# Editing a nanobody against a halobacterial winged helix-turn-helix regulator

A leucine sat in a loop just past the end of a helix, offering a hydrophobic side chain next to a pair of glutamates. It marked the site where a nanobody was modelled against its target, a winged helix-turn-helix transcriptional regulator from Halobacteria.

Target sequence: MNQSTDAVADLAPSAKLVYKVLEHHGQLTQKQIAEESLLPARTVRHALSELEDVDAVDERIHFADARQRLYELN

Starting nanobody: DVQLVESGGGSVQAGGSLRLSCAASGRTGSITTMAWFRQAPGKEREFVVAIALSYGPASYADSVKGRFTISVDNAKDTVYLQMNSLKPEDTAVYYCAAAARVSPSSPAVVYWGLGTQVTVSS

Structure prediction before any mutation:
């Protein structure tokens, strides 16, 4: 079932770009997403919020460094 | 390694158009994303547009939406920036950037071109 993929099609282009980056690379921090996408940090944060709102990504605390969050597709 | 060469810059009057090119060479198969940035004198470098090369969407800065269009020629490893309705505020050195990853476990490396000057006079 590809509910998240269908919902992502209606999101802003920046959210779709971030989705593609995660699809290719699996699990990344917000900083790594910005590096891969070349998007500004603020744009990445907004894109991740949009993706979270449609349950397309999961956020996890980095077990080795609790100050960081890891993102991956659901 | 990846090398990026911009071209197409120049001078134009407000309302005019220019088309920039960025040709990538080297290990271009490792590039996932390309982008344009710009830097006006005395200002910080500013994001313009990014695009995923495997036909992902392009994401534009609000200041250029509707006026600038990015396109990709994968056969030539080249991206283009069509700039229409140019304003004096668009005057800047325009830089091409590419993000490449050597392996899935390594950080992306960002490569930059040397830039091409765009001057828009009123």
């Amino acid at each position: 079932m590809n509910q998240s993929t269908d919902a992502v099609a209606d999101l802003a282009p920046s959210a779709k770009l971030v989705y593609k980056v995660l699809e290719h690379h699996g699990q990344l921090t917000q900083k790594q997403i910005a590096e891969e996408s070349l998007l500004p940090a603020r744009t990445v944060r907004h894109a991740l919020s949009e993706l979270e709102d449609v349950d397309a990504v999961d956020e996890r605390i980095h077990f080795a460094d609790a100050r960081q969050r890891l993102y991956e597709l659901n | 390694d990846v090398q990026l060469v911009e071209s197409g810059g120049g001078s134009v009057q407000a309302g005019g158009s220019l088309r920039l090119s960025c040709a990538a060479s080297g290990r271009t198969g490792s590039i996932t994303t390309m982008a344009w940035f710009r830097q006006a004198p005395g200002k910080e470098r500013e994001f313009v547009v990014a695009i995923a090369l495997s036909y992902g969407p392009a994401s534009y800065a609000d200041s250029v939406k509707g006026r600038f269009t990015i396109s990709v020629d994968n056969a030539k490893d080249t991206v283009y920036l069509q700039m229409n309705s140019l304003k004096p505020e668009d005057t800047a050195v325009y830089y091409c950037a590419a993000a490449a990853r050597v392996s899935p476990s390594s950080p992306a490396v960002v490569y930059w071109g040397l830039g091409t000057q765009v001057t828009v006079s009123s």

Numbering runs sequentially along each chain and follows no antibody scheme. The structures were computed, not measured, so every effect on binding should be read as a prediction.

That leucine, target L38, initially lay against the nanobody's T33, A35, A99 and V110, while framework residue F47 covered target L39 and P40. CDR1 and CDR3 met target E36 on the preceding helix, and CDR2 faced another target helix beginning around P13.

## Step 1: T32V and A52L

With T32V in CDR1 and A52L in CDR2, the nanobody scored above the starting design. Binder A52 had only grazed target L17, whereas leucine settled against both L17 and K20, whose long aliphatic stem makes a reasonable hydrophobic partner. Valine at binder position 32 traded a hydrogen bond to target E36 for packing against it, and binder P57 lost touch with target P13. Better coverage of the helix was a plausible cause, although neither edit was tested alone. Both were carried forward.

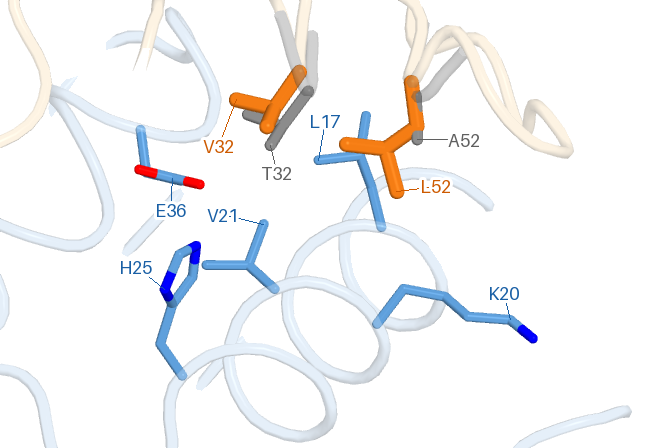
A52L and T32V are shown with target L17, K20, V21, H25 and E36, with old side chains in gray, new ones in orange and target residues in blue. Only one of the repeated predictions is pictured each time, with dashes for its possible hydrogen bonds; the text counts only contacts that most of the models share.

## Step 2: A99L and V110L

The CDR3 edits A99L and V110L gave lower predicted affinity than the running best. The leucines kept the old target partners, E36 and L38 for position 99 and L38 for position 110. Elsewhere, binder V32 stopped packing against target E36, as did binder R101 against target H25. The extra bulk may have displaced its neighbours, and neither edit was kept.

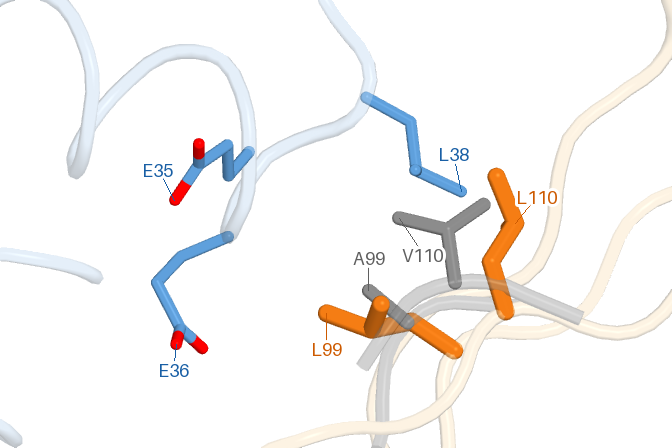
A99L and V110L appear beside target E35, E36 and L38.

## Step 3: P57I

P57I, alone in CDR2, was superior to the running best by the score. Proline had rested on target K16 and L17; isoleucine held both and reached K20 as well. Its branched side chain probably extended the hydrophobic patch beside binder L52. The edit joined the running best.

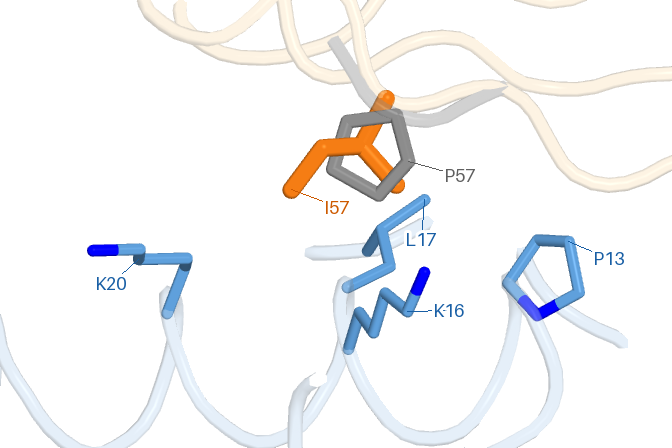
P57I is drawn with target P13, K16, L17 and K20.

## Step 4: A99L and V109E

Pairing A99L with V109E in CDR3 scored far below the running best, and the pair was dropped. Binder position 99 still touched target E36 and L38, while position 109 had no lasting target contact as either residue. As in step 2, binder V32 and R101 lost their packing against target E36 and H25, respectively, which pointed to the shared leucine. The contacts did not explain why this fall was larger.

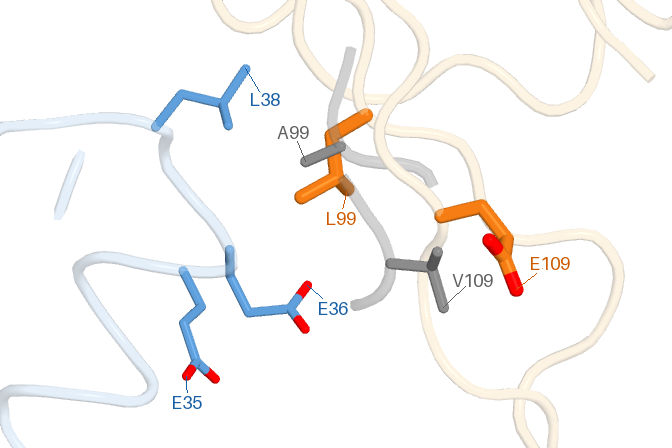
A99L and V109E are shown with target E35, E36 and L38.

## Step 5: S105G

S105G left predicted affinity about unchanged. Neither serine nor glycine at this CDR3 position made a persistent contact with the target, so the hydroxyl seemed to contribute little. The running best kept its serine.

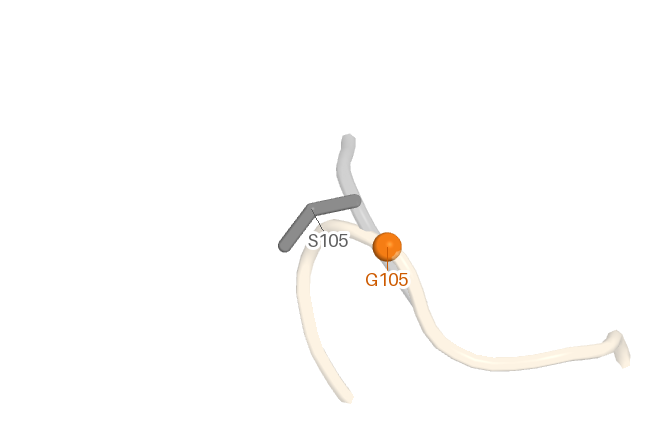
S105G is shown with no target residue near enough to draw.

## Step 6: S105G and A108G

S105G together with A108G, both in CDR3, scored above the running best. Binder position 105 again stayed clear of the target. Binder A108 had only brushed target E35 and E36, but glycine made a backbone hydrogen bond to E35. Along the same loop, binder R101 gained packing against target H24 and E36, and binder V102 against target Q32.

Since S105G alone had been neutral, A108G was the likely driver, though it might have needed its partner. Glycine permits backbone angles that alanine disfavors, which could have let the loop settle closer. Both edits were carried forward.

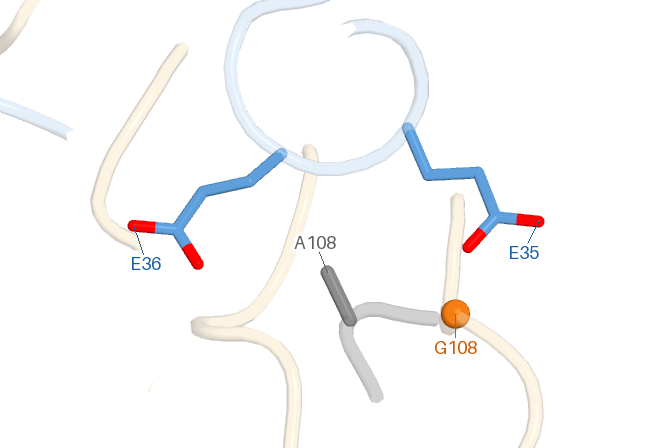
A108G appears with target E35 and E36.

## Step 7: V32Y and Y55D

Predicted affinity was far lower with V32Y in CDR1 and Y55D in CDR2, so the running best stood. The new tyrosine lay against target H25 instead of E36. Aspartate at binder position 55 formed a salt bridge with target K20, replacing tyrosine's packing there and its hydrogen bond to target H24.

Binder I57 picked up target P13, but CDR3 lost the packing of R101 against target E36, that of V102 against target Q32, and the G108 hydrogen bond to target E35. A large ring at position 32 may have crowded that loop, at a cost the salt bridge did not repay.

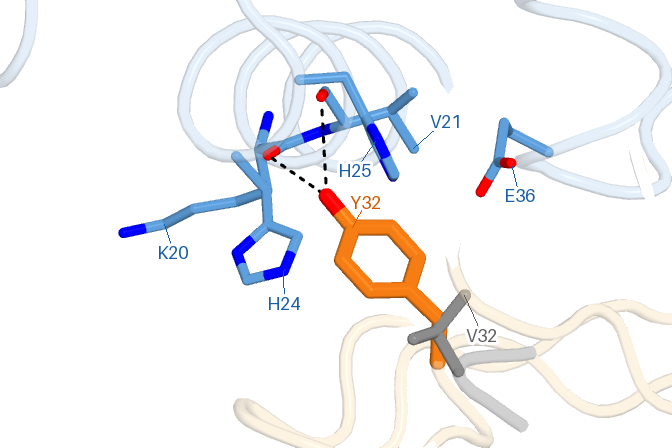
V32Y is drawn with target K20, V21, H24, H25 and E36.

## Step 8: Y55G and S59T

The CDR2 pair Y55G and S59T was inferior by the score and was set aside. Glycine gave up tyrosine's contacts with target K20 and H24. Threonine kept serine's packing against target S14, adding a hydrogen bond to that residue's backbone and a contact with target L39. Removing the side chain at binder position 55 probably outweighed those additions, although the effects were not separated.

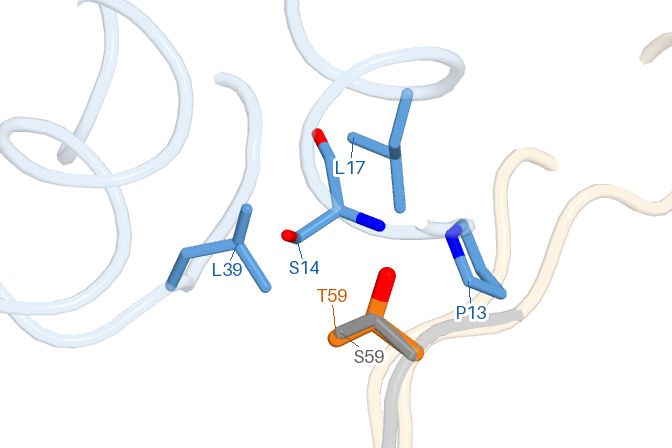
S59T is shown beside target P13, S14, L17 and L39.

## Step 9: Y55Q and A98N

Y55Q in CDR2 with A98N in CDR3 scored far below the running best. Glutamine still lay against target K20 but lacked the hydrogen bond to H24, and asparagine, like alanine, only skimmed target L38. Binder I57 gained target P13, while binder V32 and V102 lost their packing against target E36 and Q32, respectively. A larger polar residue at the base of CDR3 might have shifted the loop, but either edit could have contributed. Neither was retained.

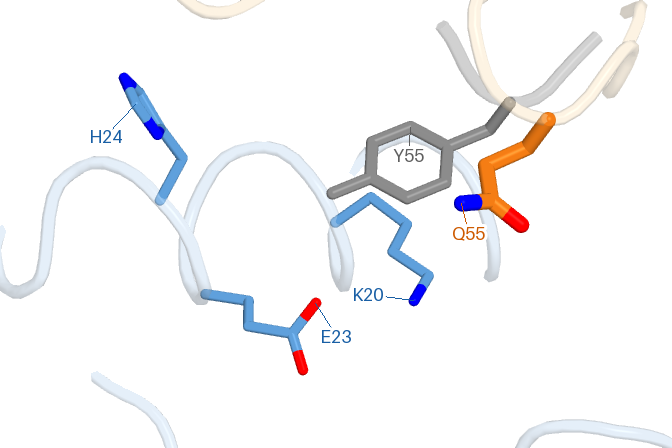
Y55Q appears with target K20, E23 and H24.

## Step 10: L52E and V110W

L52E in CDR2 and V110W in CDR3 made a design far inferior by the score, and it was discarded. Binder L52 had nestled among target L17, K20 and V21, and binder V110 had touched target L38. The variant could not be placed reliably, so its contacts were unknown. Burying a carboxylate against a largely hydrophobic patch and forcing an indole against L38 were both plausible liabilities.

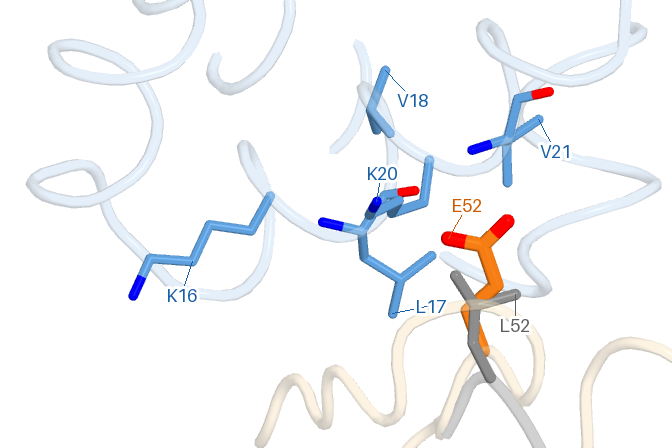
L52E is shown with target K16, L17, V18, K20 and V21, with the variant laid onto the earlier design's pose.

## Step 11: Y55P

Y55P in CDR2 scored about level with the running best, which kept its tyrosine. Proline preserved the packing against target K20 without the hydrogen bond to target H24. That bond therefore looked dispensable, and nonpolar contact with K20 may have mattered more. This reading fitted the glycine and aspartate variants and shifted some suspicion in step 9 toward A98N.

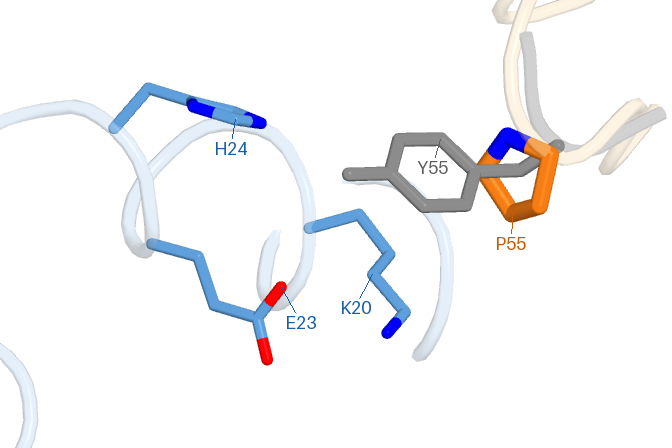
Y55P is drawn beside target K20, E23 and H24.

## Step 12: A99P and R101K

With A99P and R101K in CDR3, predicted affinity was far lower, and neither edit went forward. Proline retained alanine's contacts with target E36 and L38. Arginine had lain against target H24, H25 and E36 and formed a salt bridge with E36, yet lysine found no stable partner. Binder V32 moved from target E36 to H24, binder Y55 lost its hydrogen bond to H24, and binder V102 left target Q32. Positive charge alone apparently could not replace arginine's reach and flat guanidinium group, although proline might also have distorted the loop.

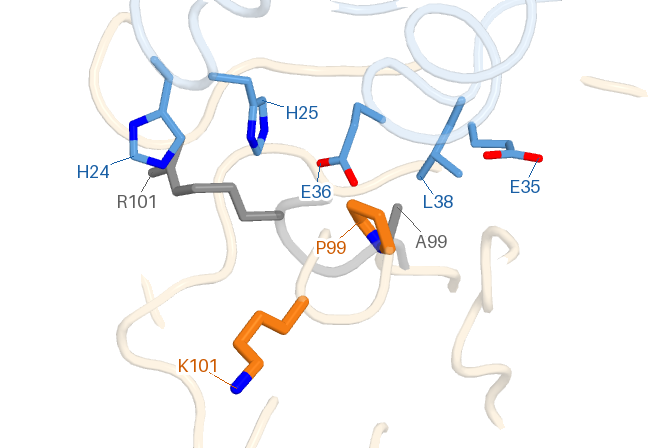
A99P and R101K appear with target H24, H25, E35, E36 and L38.

## Step 13: V32K and L52V

The combination of V32K in CDR1 and L52V in CDR2 scored far below the running best and was rejected. Despite its complementary charge, lysine lost valine's contact with target E36 and found no replacement. The shorter valine at binder position 52 reached target L17 but no longer K20 or V21. Binder Y55 also lost its hydrogen bond to target H24, and binder R101 its packing against target H24 and E36. Fit seemed to matter at both edited positions, though their shares of the loss were unresolved.

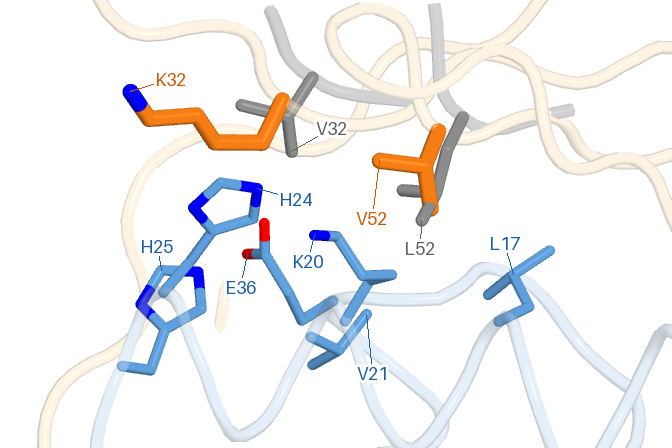
L52V and V32K are shown with target L17, K20, V21, H24, H25 and E36.

## Step 14: A35T

A35T in CDR1 was, by itself, far inferior to the running best by the score. Alanine's methyl group had sat against target L38, and with threonine no dependable pose emerged. The likeliest inference was that this space could not accommodate a branched, partly polar side chain. Alanine stayed.

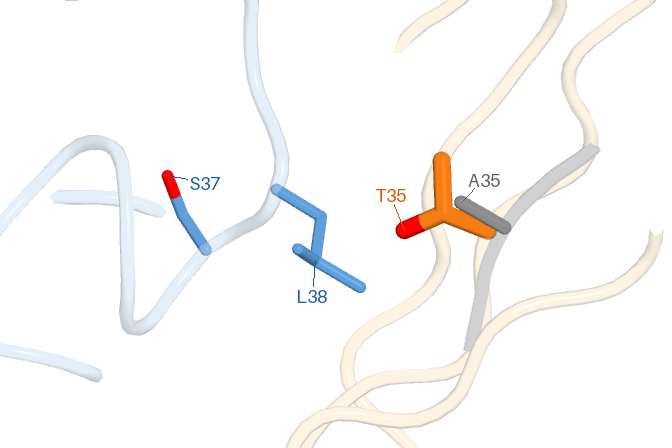
A35T is drawn with target S37 and L38.

## Step 15: A50E and S59T

A50E and S59T in CDR2 gave far lower predicted affinity and were not adopted. Binder A50 had lightly touched target L17, S37, L38 and L39, while binder S59 rested on target S14. The variant's placement was too uncertain to assign contacts. Because S59T had been compatible with a defined pose in step 8, a glutamate pushed among leucines was the stronger suspect.

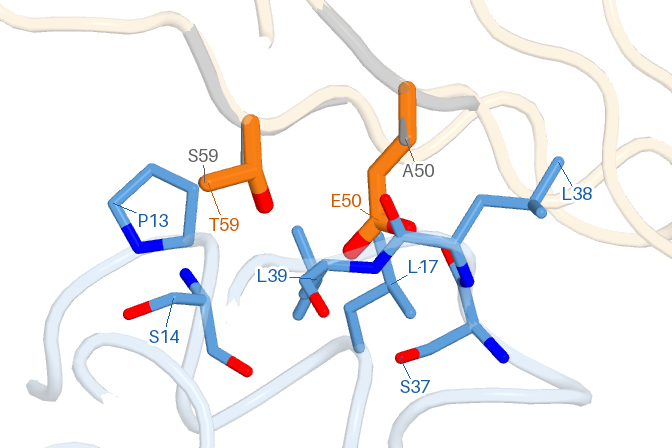
A50E and S59T are shown with target P13, S14, L17, S37, L38 and L39, with the variant superimposed on the earlier design's pose.

## Step 16: S59N and R101L

S59N in CDR2 with R101L in CDR3 scored far below the running best, which remained unchanged. Binder S59 had contacted target S14, and binder R101 had spanned target H24, H25 and E36; the variant had no trustworthy binding geometry. Leucine could not supply the salt bridge to E36, which offered one explanation, but a cost from asparagine could not be excluded.

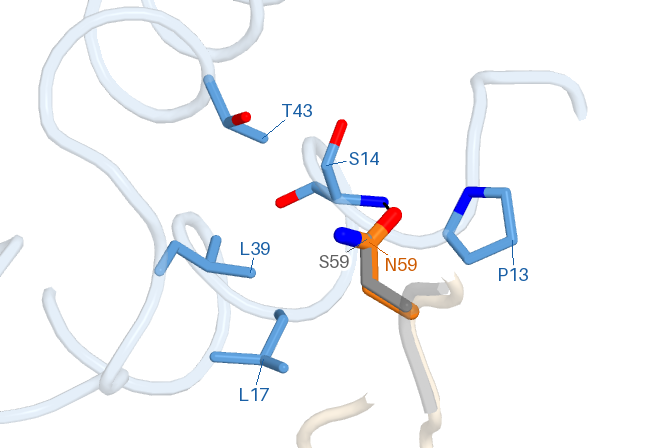
S59N appears with target P13, S14, L17, L39 and T43.

## The design with T32V, A52L, P57I, S105G and A108G

The overall best was the design from step 6. It scored far above the starting nanobody, and its interface was predicted with confidence.

Final nanobody: DVQLVESGGGSVQAGGSLRLSCAASGRTGSIVTMAWFRQAPGKEREFVVAILLSYGIASYADSVKGRFTISVDNAKDTVYLQMNSLKPEDTAVYYCAAAARVSPGSPGVVYWGLGTQVTVSS

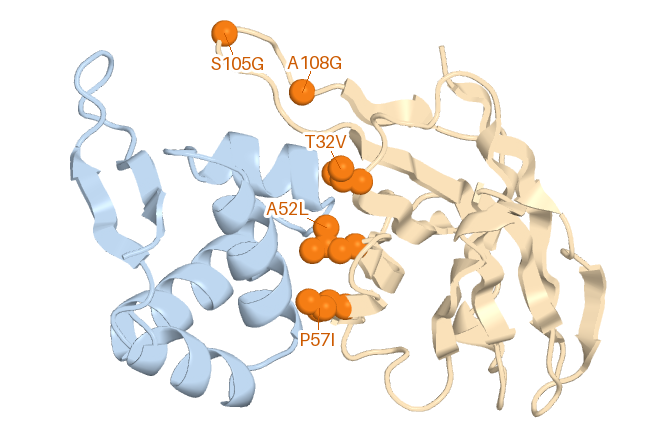
The whole final complex is shown with the target in pale blue, the binder in pale orange and the side chains that differ from the start as orange spheres.

## What this target wants from a binder

Around target L38, the predictions favored compact binder residues: T33, A35, A99 and V110, with F47 covering target L39 and P40. Along the target helix bearing K16, L17, K20 and V21, they favored larger aliphatic side chains, leucine at binder position 52 and isoleucine at 57. Tyrosine and proline served about equally at binder position 55 against target K20, and S59 remained against target S14.

Near the acidic target residues E35 and E36, the preferred binder had valine at 32, arginine at 101 to pair with E36 and lie against the target histidines, and V102 against target Q32 and E36. Glycine at binder position 108 added a backbone hydrogen bond to E35.

The predictions disfavored designs with added bulk around target L38, glutamate at binder position 50 or 52, a large residue at 32, a shortened side chain at 52, glycine or a small polar residue at 55, or a replacement for R101. Among these warnings, only A35T was tested alone; the rest were inferred from paired edits.